Changing a minibinder against a Corynebacterium YchJ-like protein

The target is the YchJ-like middle NTF2-like domain-containing protein from Corynebacterium.

Target sequence: MSNQVTACPCMTSLPFHECCQPLINFSKIAPTATALMRSRFTAFAIGNPQYLAATWHPLTRPTDLELDPALVWTRLIVHDSTQGGLLDTEGTVDFTACYEFEGSRGKHHERSHFTRVEGLWTYVNGIVT

Starting binder sequence: QNNYGMKYMSLDLEKDGKSYTANVNQFDEDGKIKQNIPLFDEKMNEPLKVLFIDGKRSEEELEKLAEEFLEEVLSQ

Structure prediction before any mutation:
Amino acid sequence: MSNQVTACPCMTSLPFHECCQPLINFSKIAPTATALMRSRFTAFAIGNPQYLAATWHPLTRPTDLELDPALVWTRLIVHDSTQGGLLDTEGTVDFTACYEFEGSRGKHHERSHFTRVEGLWTYVNGIVT
Amino acid sequence: QNNYGMKYMSLDLEKDGKSYTANVNQFDEDGKIKQNIPLFDEKMNEPLKVLFIDGKRSEEELEKLAEEFLEEVLSQ
Repeated sequence: MSNQVTACPCMTSLPFHECCQPLINFSKIAPTATALMRSRFTAFAIGNPQYLAATWHPLTRPTDLELDPALVWTRLIVHDSTQGGLLDTEGTVDFTACYEFEGSRGKHHERSHFTRVEGLWTYVNGIVT
Repeated sequence: QNNYGMKYMSLDLEKDGKSYTANVNQFDEDGKIKQNIPLFDEKMNEPLKVLFIDGKRSEEELEKLAEEFLEEVLSQ
């Protein structure tokens, strides 16, 4: 049997290759703000800064994005969203990203704002609590 | 850090004094290794275009494909 069925880090219960992989390799476009947010979490979890930079709103994108390999993203919980659908141009996603760092566990809670740039969803900024 | 079998490599390209990046991805699709090449200019967030490759090419072959792909994209 094939061993290609590895659950996506973003917690949709889909295999990675049917979920975030085609977004992260630029084969497909995230259709909603929530799909973009899940794909960005996966990019953090697998260490893919190219996708993160490409999906960051041009006005808010960091100039020197470096991912810390000691920061291991382990779980994503999406709590709520507003707008961000197929016909929307803005949206928010409320989520908690769980991580491990130097043997300690932590959580990152954020309400993130997304907008379309030339039809594509992008991450703008968020309120961390 | 688990990359779920997905690897990438960036190739820097130049044409007519302008810089481009071909970001080669390698991934598993249906139990087969595949590659693709999203092409970026210096100032855009999204790829200009993506070349899809069935199977795995050597690094030398990928460099040649990326250069040919850039020429094709710019001629459109």

All structures and outcomes here are computed, with binding judged by a predicted score and never measured in the lab.

1. Q: What happens with D to Y at position 28 and P to R at position 47? In the starting binder, our first incumbent, strand residue D28 makes a backbone hydrogen bond to target Q21, and loop residue P47 rests against target F26. A: The mutant is expected to be a much weaker binder. It has no reliable placement on the target, and either change could be responsible.

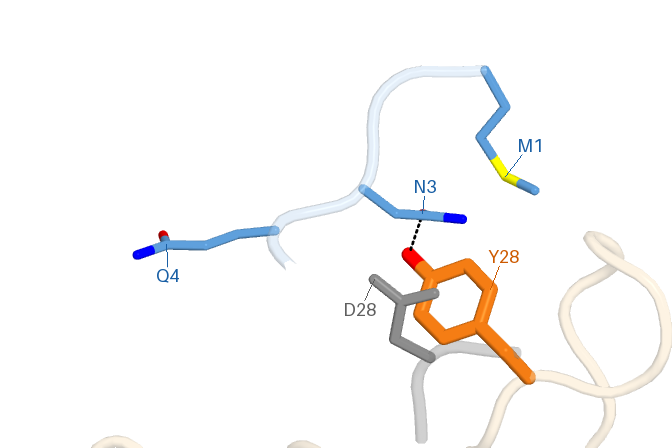
D to Y at position 28, with the old side chain gray, the new one orange, and target M1, N3 and Q4 blue. Here and below, any dashes link polar atoms that lie close in one sampled model; a bond that most other predictions lack is treated as absent in the text.

2. Q: What about E to R at position 46? This loop glutamate touches target L120 and lies near the negatively charged target E118. A: The mutant is superior by the score and becomes the incumbent. R46 keeps the L120 contact, so the gain probably comes from ending the repulsion between two acidic side chains.

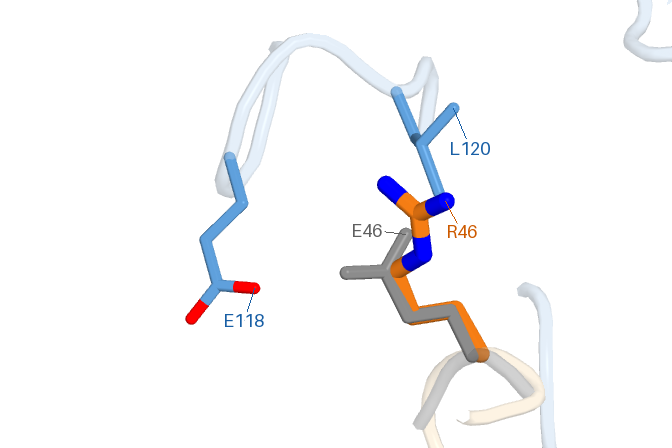
E to R at position 46, with target E118 and L120.

3. Q: How do Y to T at position 8 and D to P at position 28 fare? Y8, on the first strand, lies against target N48 and P49, while the D28 backbone bonds to target Q21. A: A weaker binder than the incumbent is expected. T8 only grazes N48, P28 keeps the backbone bond, and binder Q1 loses its hydrogen bond to target A45. Lost aromatic packing or a proline straining the strand could explain it.

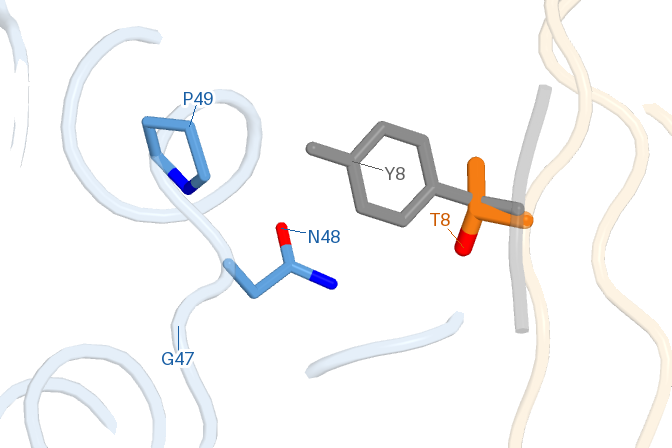
Y to T at position 8, with target G47, N48 and P49.

4. Q: What follows from Y to W at position 4 and G to R at position 31? Both sit in loops, Y4 against target T6, P9, F16 and I46, and G31 without a lasting partner. A: The score is essentially unchanged, and the incumbent stays. W4 covers the same patch, suggesting that another large ring fits, and R31 finds no steady contact. Binder F40 gains contact with target Q50, and R46 with target A54, without evident benefit.

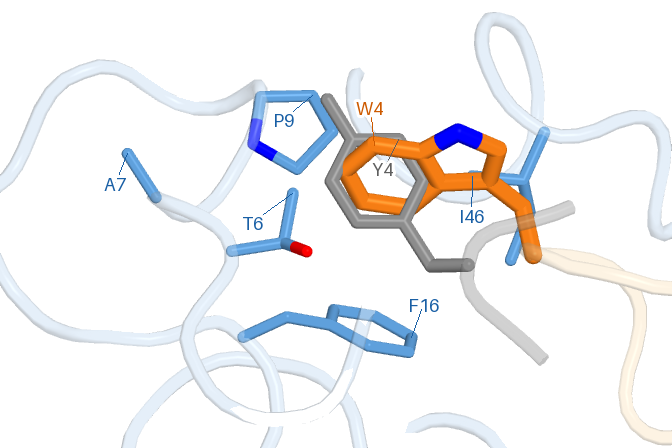
Y to W at position 4, with target T6, P9, F16 and I46.

5. Q: What about F to K at position 27 with R to Y at position 46? F27, on the second strand, leans on target Q21 and N25, and R46 touches target L120. A: This mutant is far inferior by the score. No dependable complex emerges. Losing the ring at 27 or the positive charge at 46 may matter, but the two cannot be separated here.

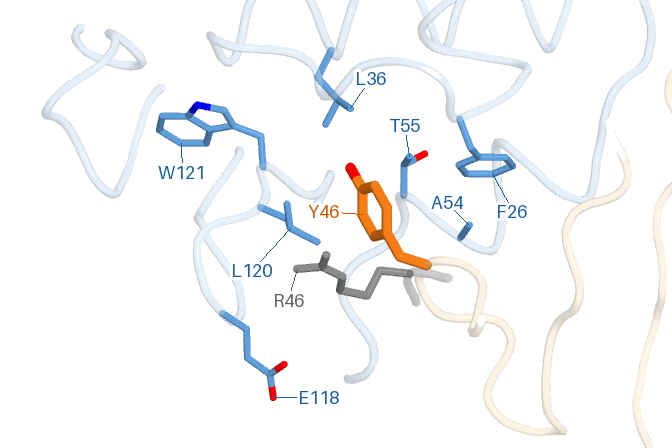
R to Y at position 46, with target residues including A54, E118 and L120.

6. Q: How does N to Q at position 36 combine with R to L at position 46? N36, on the third strand, hydrogen-bonds to the backbone of target N25, while R46 meets target L120. A: The pair is expected to give a much weaker binder, and its docking is uncertain. The longer amide might miss the backbone, or leucine might suit the acidic surroundings poorly.

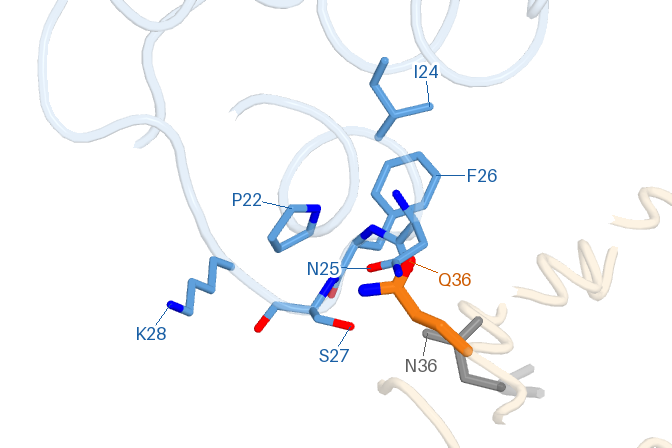
N to Q at position 36, overlaid on the earlier design's pose, with target I24, N25, F26 and S27.

7. Q: What does N to Q at position 23 do? This second-strand asparagine contacts target Q50. A: The mutant scores about level with the incumbent and is not kept. Q23 still meets Q50, so the longer amide seems to add little. Binder Q1 loses its bond to target A45 at no apparent cost.

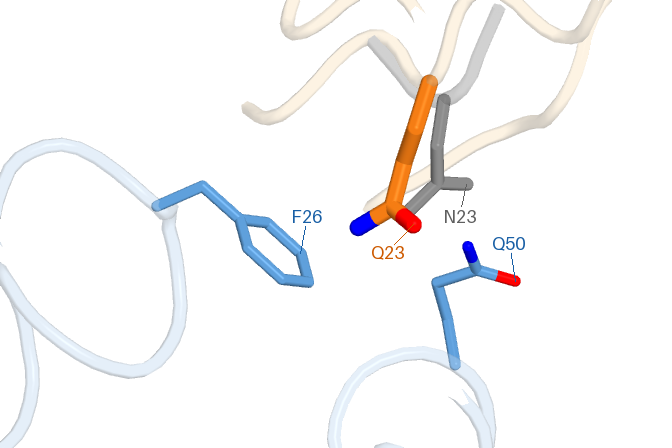
N to Q at position 23, with target F26 and Q50.

8. Q: What comes of P to L at position 47, where the loop proline rests on target F26? A: By the score, the mutant is far inferior. It cannot be placed with confidence. Leucine is also nonpolar, so the missing ingredient may be proline's compact ring or its restraint on the loop backbone.

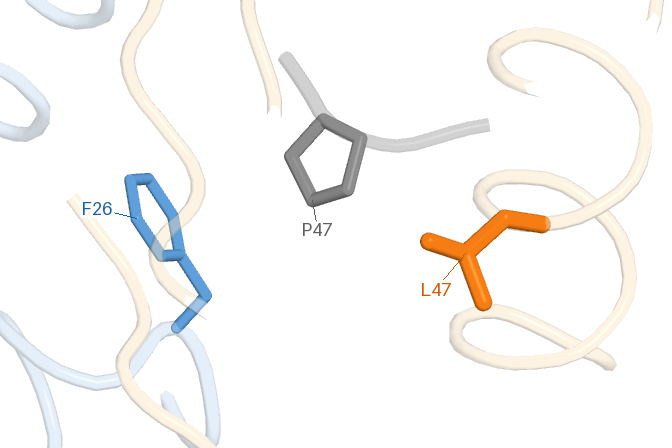
P to L at position 47, overlaid on the earlier design's pose, with target F26.

9. Q: How about Y to H at position 4 and R to N at position 46? Y4 covers target T6, P9, F16 and I46, and R46 touches target L120. A: A much weaker binder is expected. H4 merely brushes I46, while N46 still reaches L120. Elsewhere, binder M6 and F40 gain contacts and Q1 loses one. Uncovering the largely nonpolar patch is a plausible cause, though the lost charge at 46 may contribute.

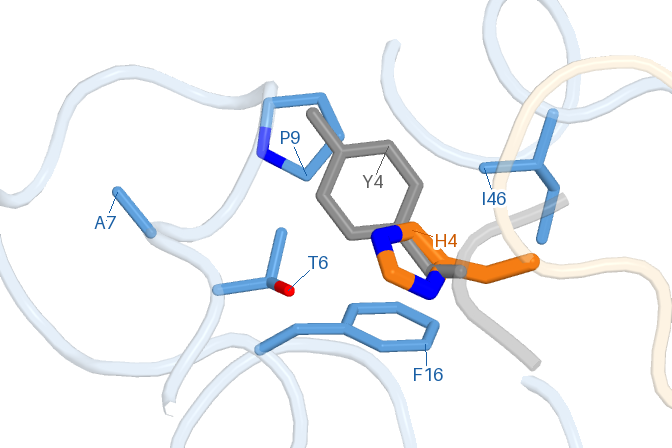
Y to H at position 4, with target T6, P9, F16 and I46.

10. Q: What is the effect of P to M at position 47, the proline beside target F26? A: The mutant is expected to be a far weaker binder, with no trustworthy bound arrangement. As with leucine, a flexible nonpolar side chain apparently cannot replace proline's shape and rigidity.

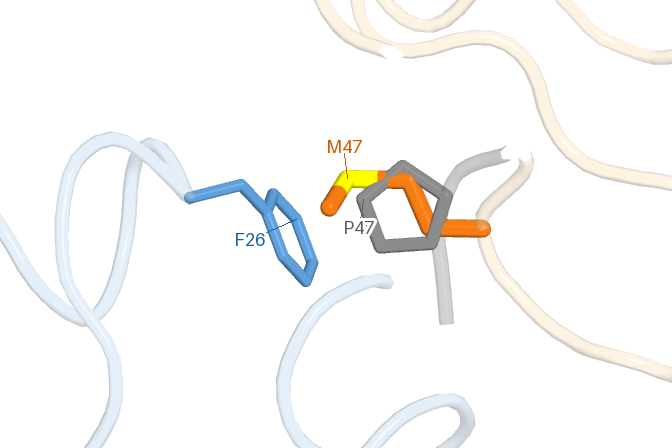
P to M at position 47, overlaid on the earlier design's pose, with target F26.

11. Q: What happens with Y to T at position 8 and F to D at position 52? Y8 lies against target N48 and P49, and F52, on the fourth strand, against target S27. A: The mutant is far superior by the score, and both changes enter the incumbent. T8 hydrogen-bonds to N48 and nestles against target Q50, bonding to it through the backbone. D52 has no steady partner, while binder R46 gains a bond to the backbone of target E118. Shedding two bulky rings may let the binder settle differently. T8 formed none of these bonds in mutant 3, so its value seems to depend on context.

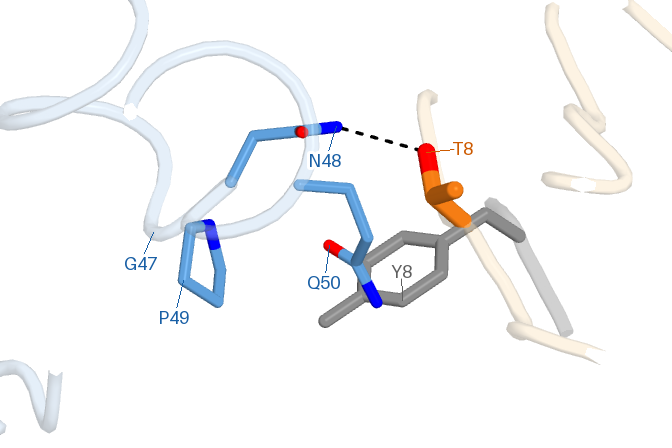
Y to T at position 8, with target G47, N48, P49 and Q50.

12. Q: How does M to L at position 44 fare? This loop methionine makes a backbone hydrogen bond to target R61. A: The result is inferior to the incumbent by the score. L44 only skims target A53, A54 and R61. Binder T8 loses its hold on target Q50, and R46 its bond to target E118, although Q1 gains contacts. The branched side chain may shift the loop and disturb the wider fit.

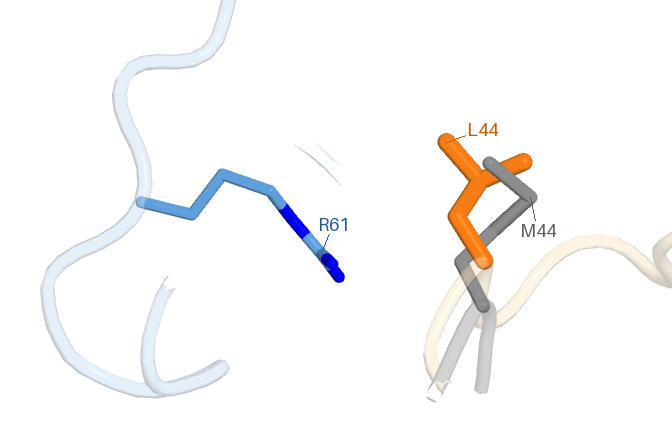
M to L at position 44, with target R61.

13. Q: What about N to F at position 23, where the strand asparagine touches target Q50? A: This mutant is expected to be a stronger binder and takes over as incumbent. F23 keeps Q50 and also reaches target F26, while binder M44 gains contact with target A54. The ring probably supplies aromatic packing that neither asparagine nor glutamine offers.

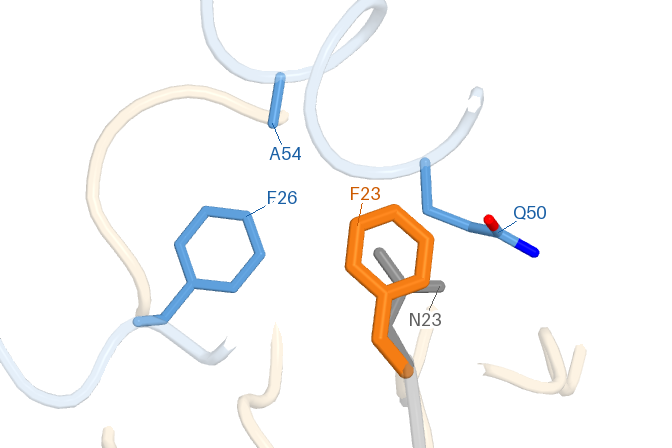
N to F at position 23, with target F26, Q50 and A54.

14. Q: What do F to Y at position 40 and K to A at position 43 bring? Strand residue F40 sits against target F26 and A54. Loop residue K43 has a salt bridge with target E118 and a backbone bond to target R61. A: The score rates this mutant far inferior. Y40 keeps F26 but not A54, and A43 keeps only the backbone bond. Binder P47 leaves F26, and N45 trades its bond to target V117 for one to E118. The lost charge pair, the added hydroxyl or both may be to blame.

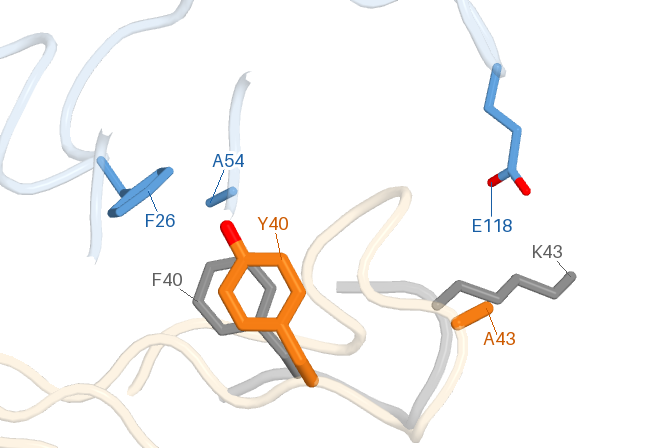
F to Y at position 40 and K to A at position 43, with target F26, A54 and E118.

15. Q: How do M to R at position 6 and F to Y at position 23 fare together? Loop residue M6 tucks against target F16, I24 and N25, and F23 against target F26 and Q50. A: They are expected to make a much weaker binder, for which no convincing complex is found. A charge in methionine's mostly nonpolar site is a likely problem, but the tyrosine cannot be cleared.

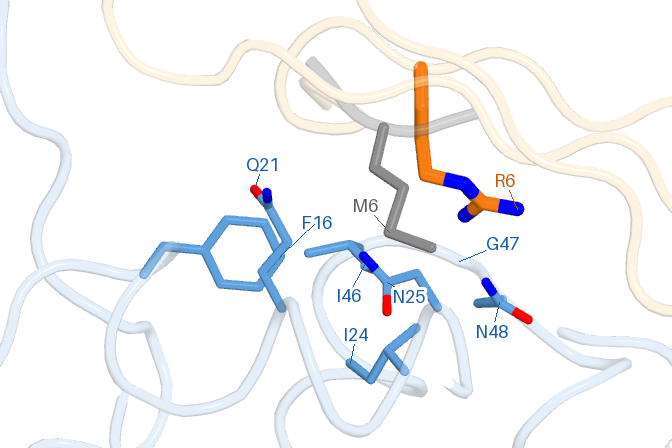
M to R at position 6, with target residues including F16, I24 and N25.

16. Q: What does T to S at position 8 do? T8 hydrogen-bonds to target N48 and meets target Q50 through both packing and a backbone bond. A: Predicted binding is about the same, so T8 stays. Serine loses the backbone bond but keeps the other contacts, suggesting that the small hydroxyl side chain matters more than threonine's methyl group.

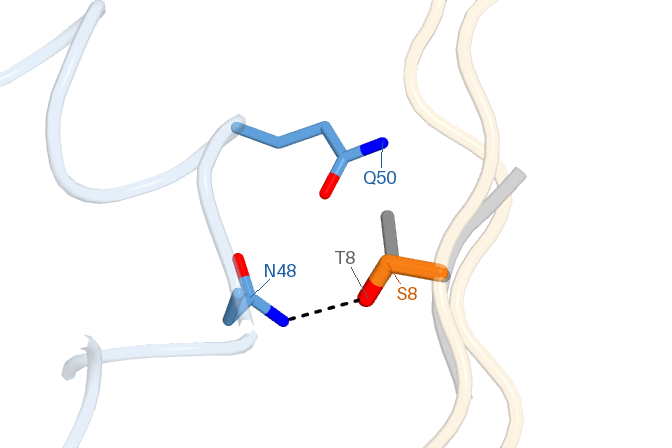
T to S at position 8, with target N48 and Q50.

17. Q: What comes of G to H at position 31, a loop site with no lasting target contact? A: The mutant is comparable by the score, and the incumbent stands. H31 touches and hydrogen-bonds to target Q4. The contacts do not explain why this brings no gain.

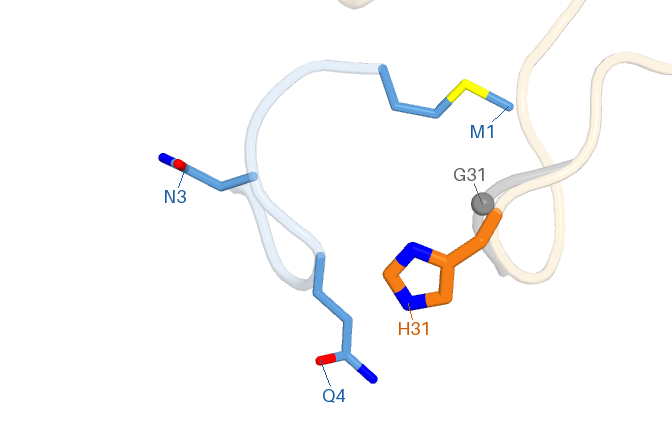
G to H at position 31, with target M1, N3 and Q4.

The best design carries Y to T at position 8, N to F at position 23, E to R at position 46 and F to D at position 52. Its interface is confidently modelled, and it is expected to be a much stronger binder than the starting design.

Final binder sequence: QNNYGMKTMSLDLEKDGKSYTAFVNQFDEDGKIKQNIPLFDEKMNRPLKVLDIDGKRSEEELEKLAEEFLEEVLSQ

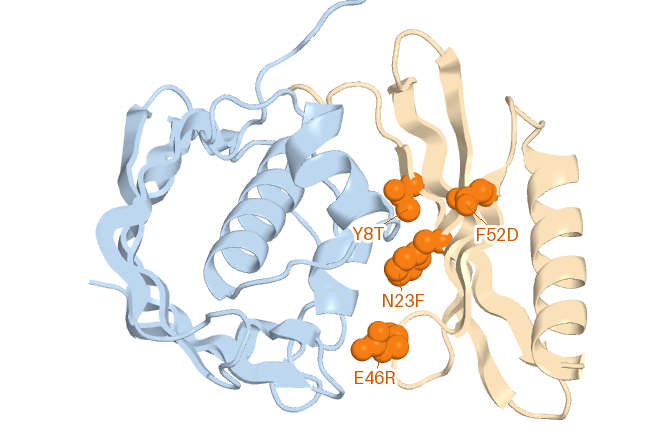
The final complex, with the target pale blue, the binder pale orange and the side chains that differ from the start as orange spheres.

The predictions favor nonpolar rings around target F26, supplied by binder F23, P38, F40 and P47. They also favor a large aromatic residue at binder position 4 and methionine at 6, covering the patch around target F16, though the evidence for these two comes from paired changes. Binder F27, D28 and N36 hold the stretch from target Q21 to N25 through packing and hydrogen bonds.

Near target N48 and Q50, the favored residue at binder position 8 is threonine or serine, at least alongside D52. Near target E118, the predictions favor a positively charged loop, with K43 making the salt bridge and arginine replacing glutamate at 46, while position 31 appears tolerant. They argue against an acid at 46, leucine at 44 and, most clearly, replacing P47. More tentatively, they disfavor a smaller ring at 4, a charge at 6 or 27, and removing the lysine at 43.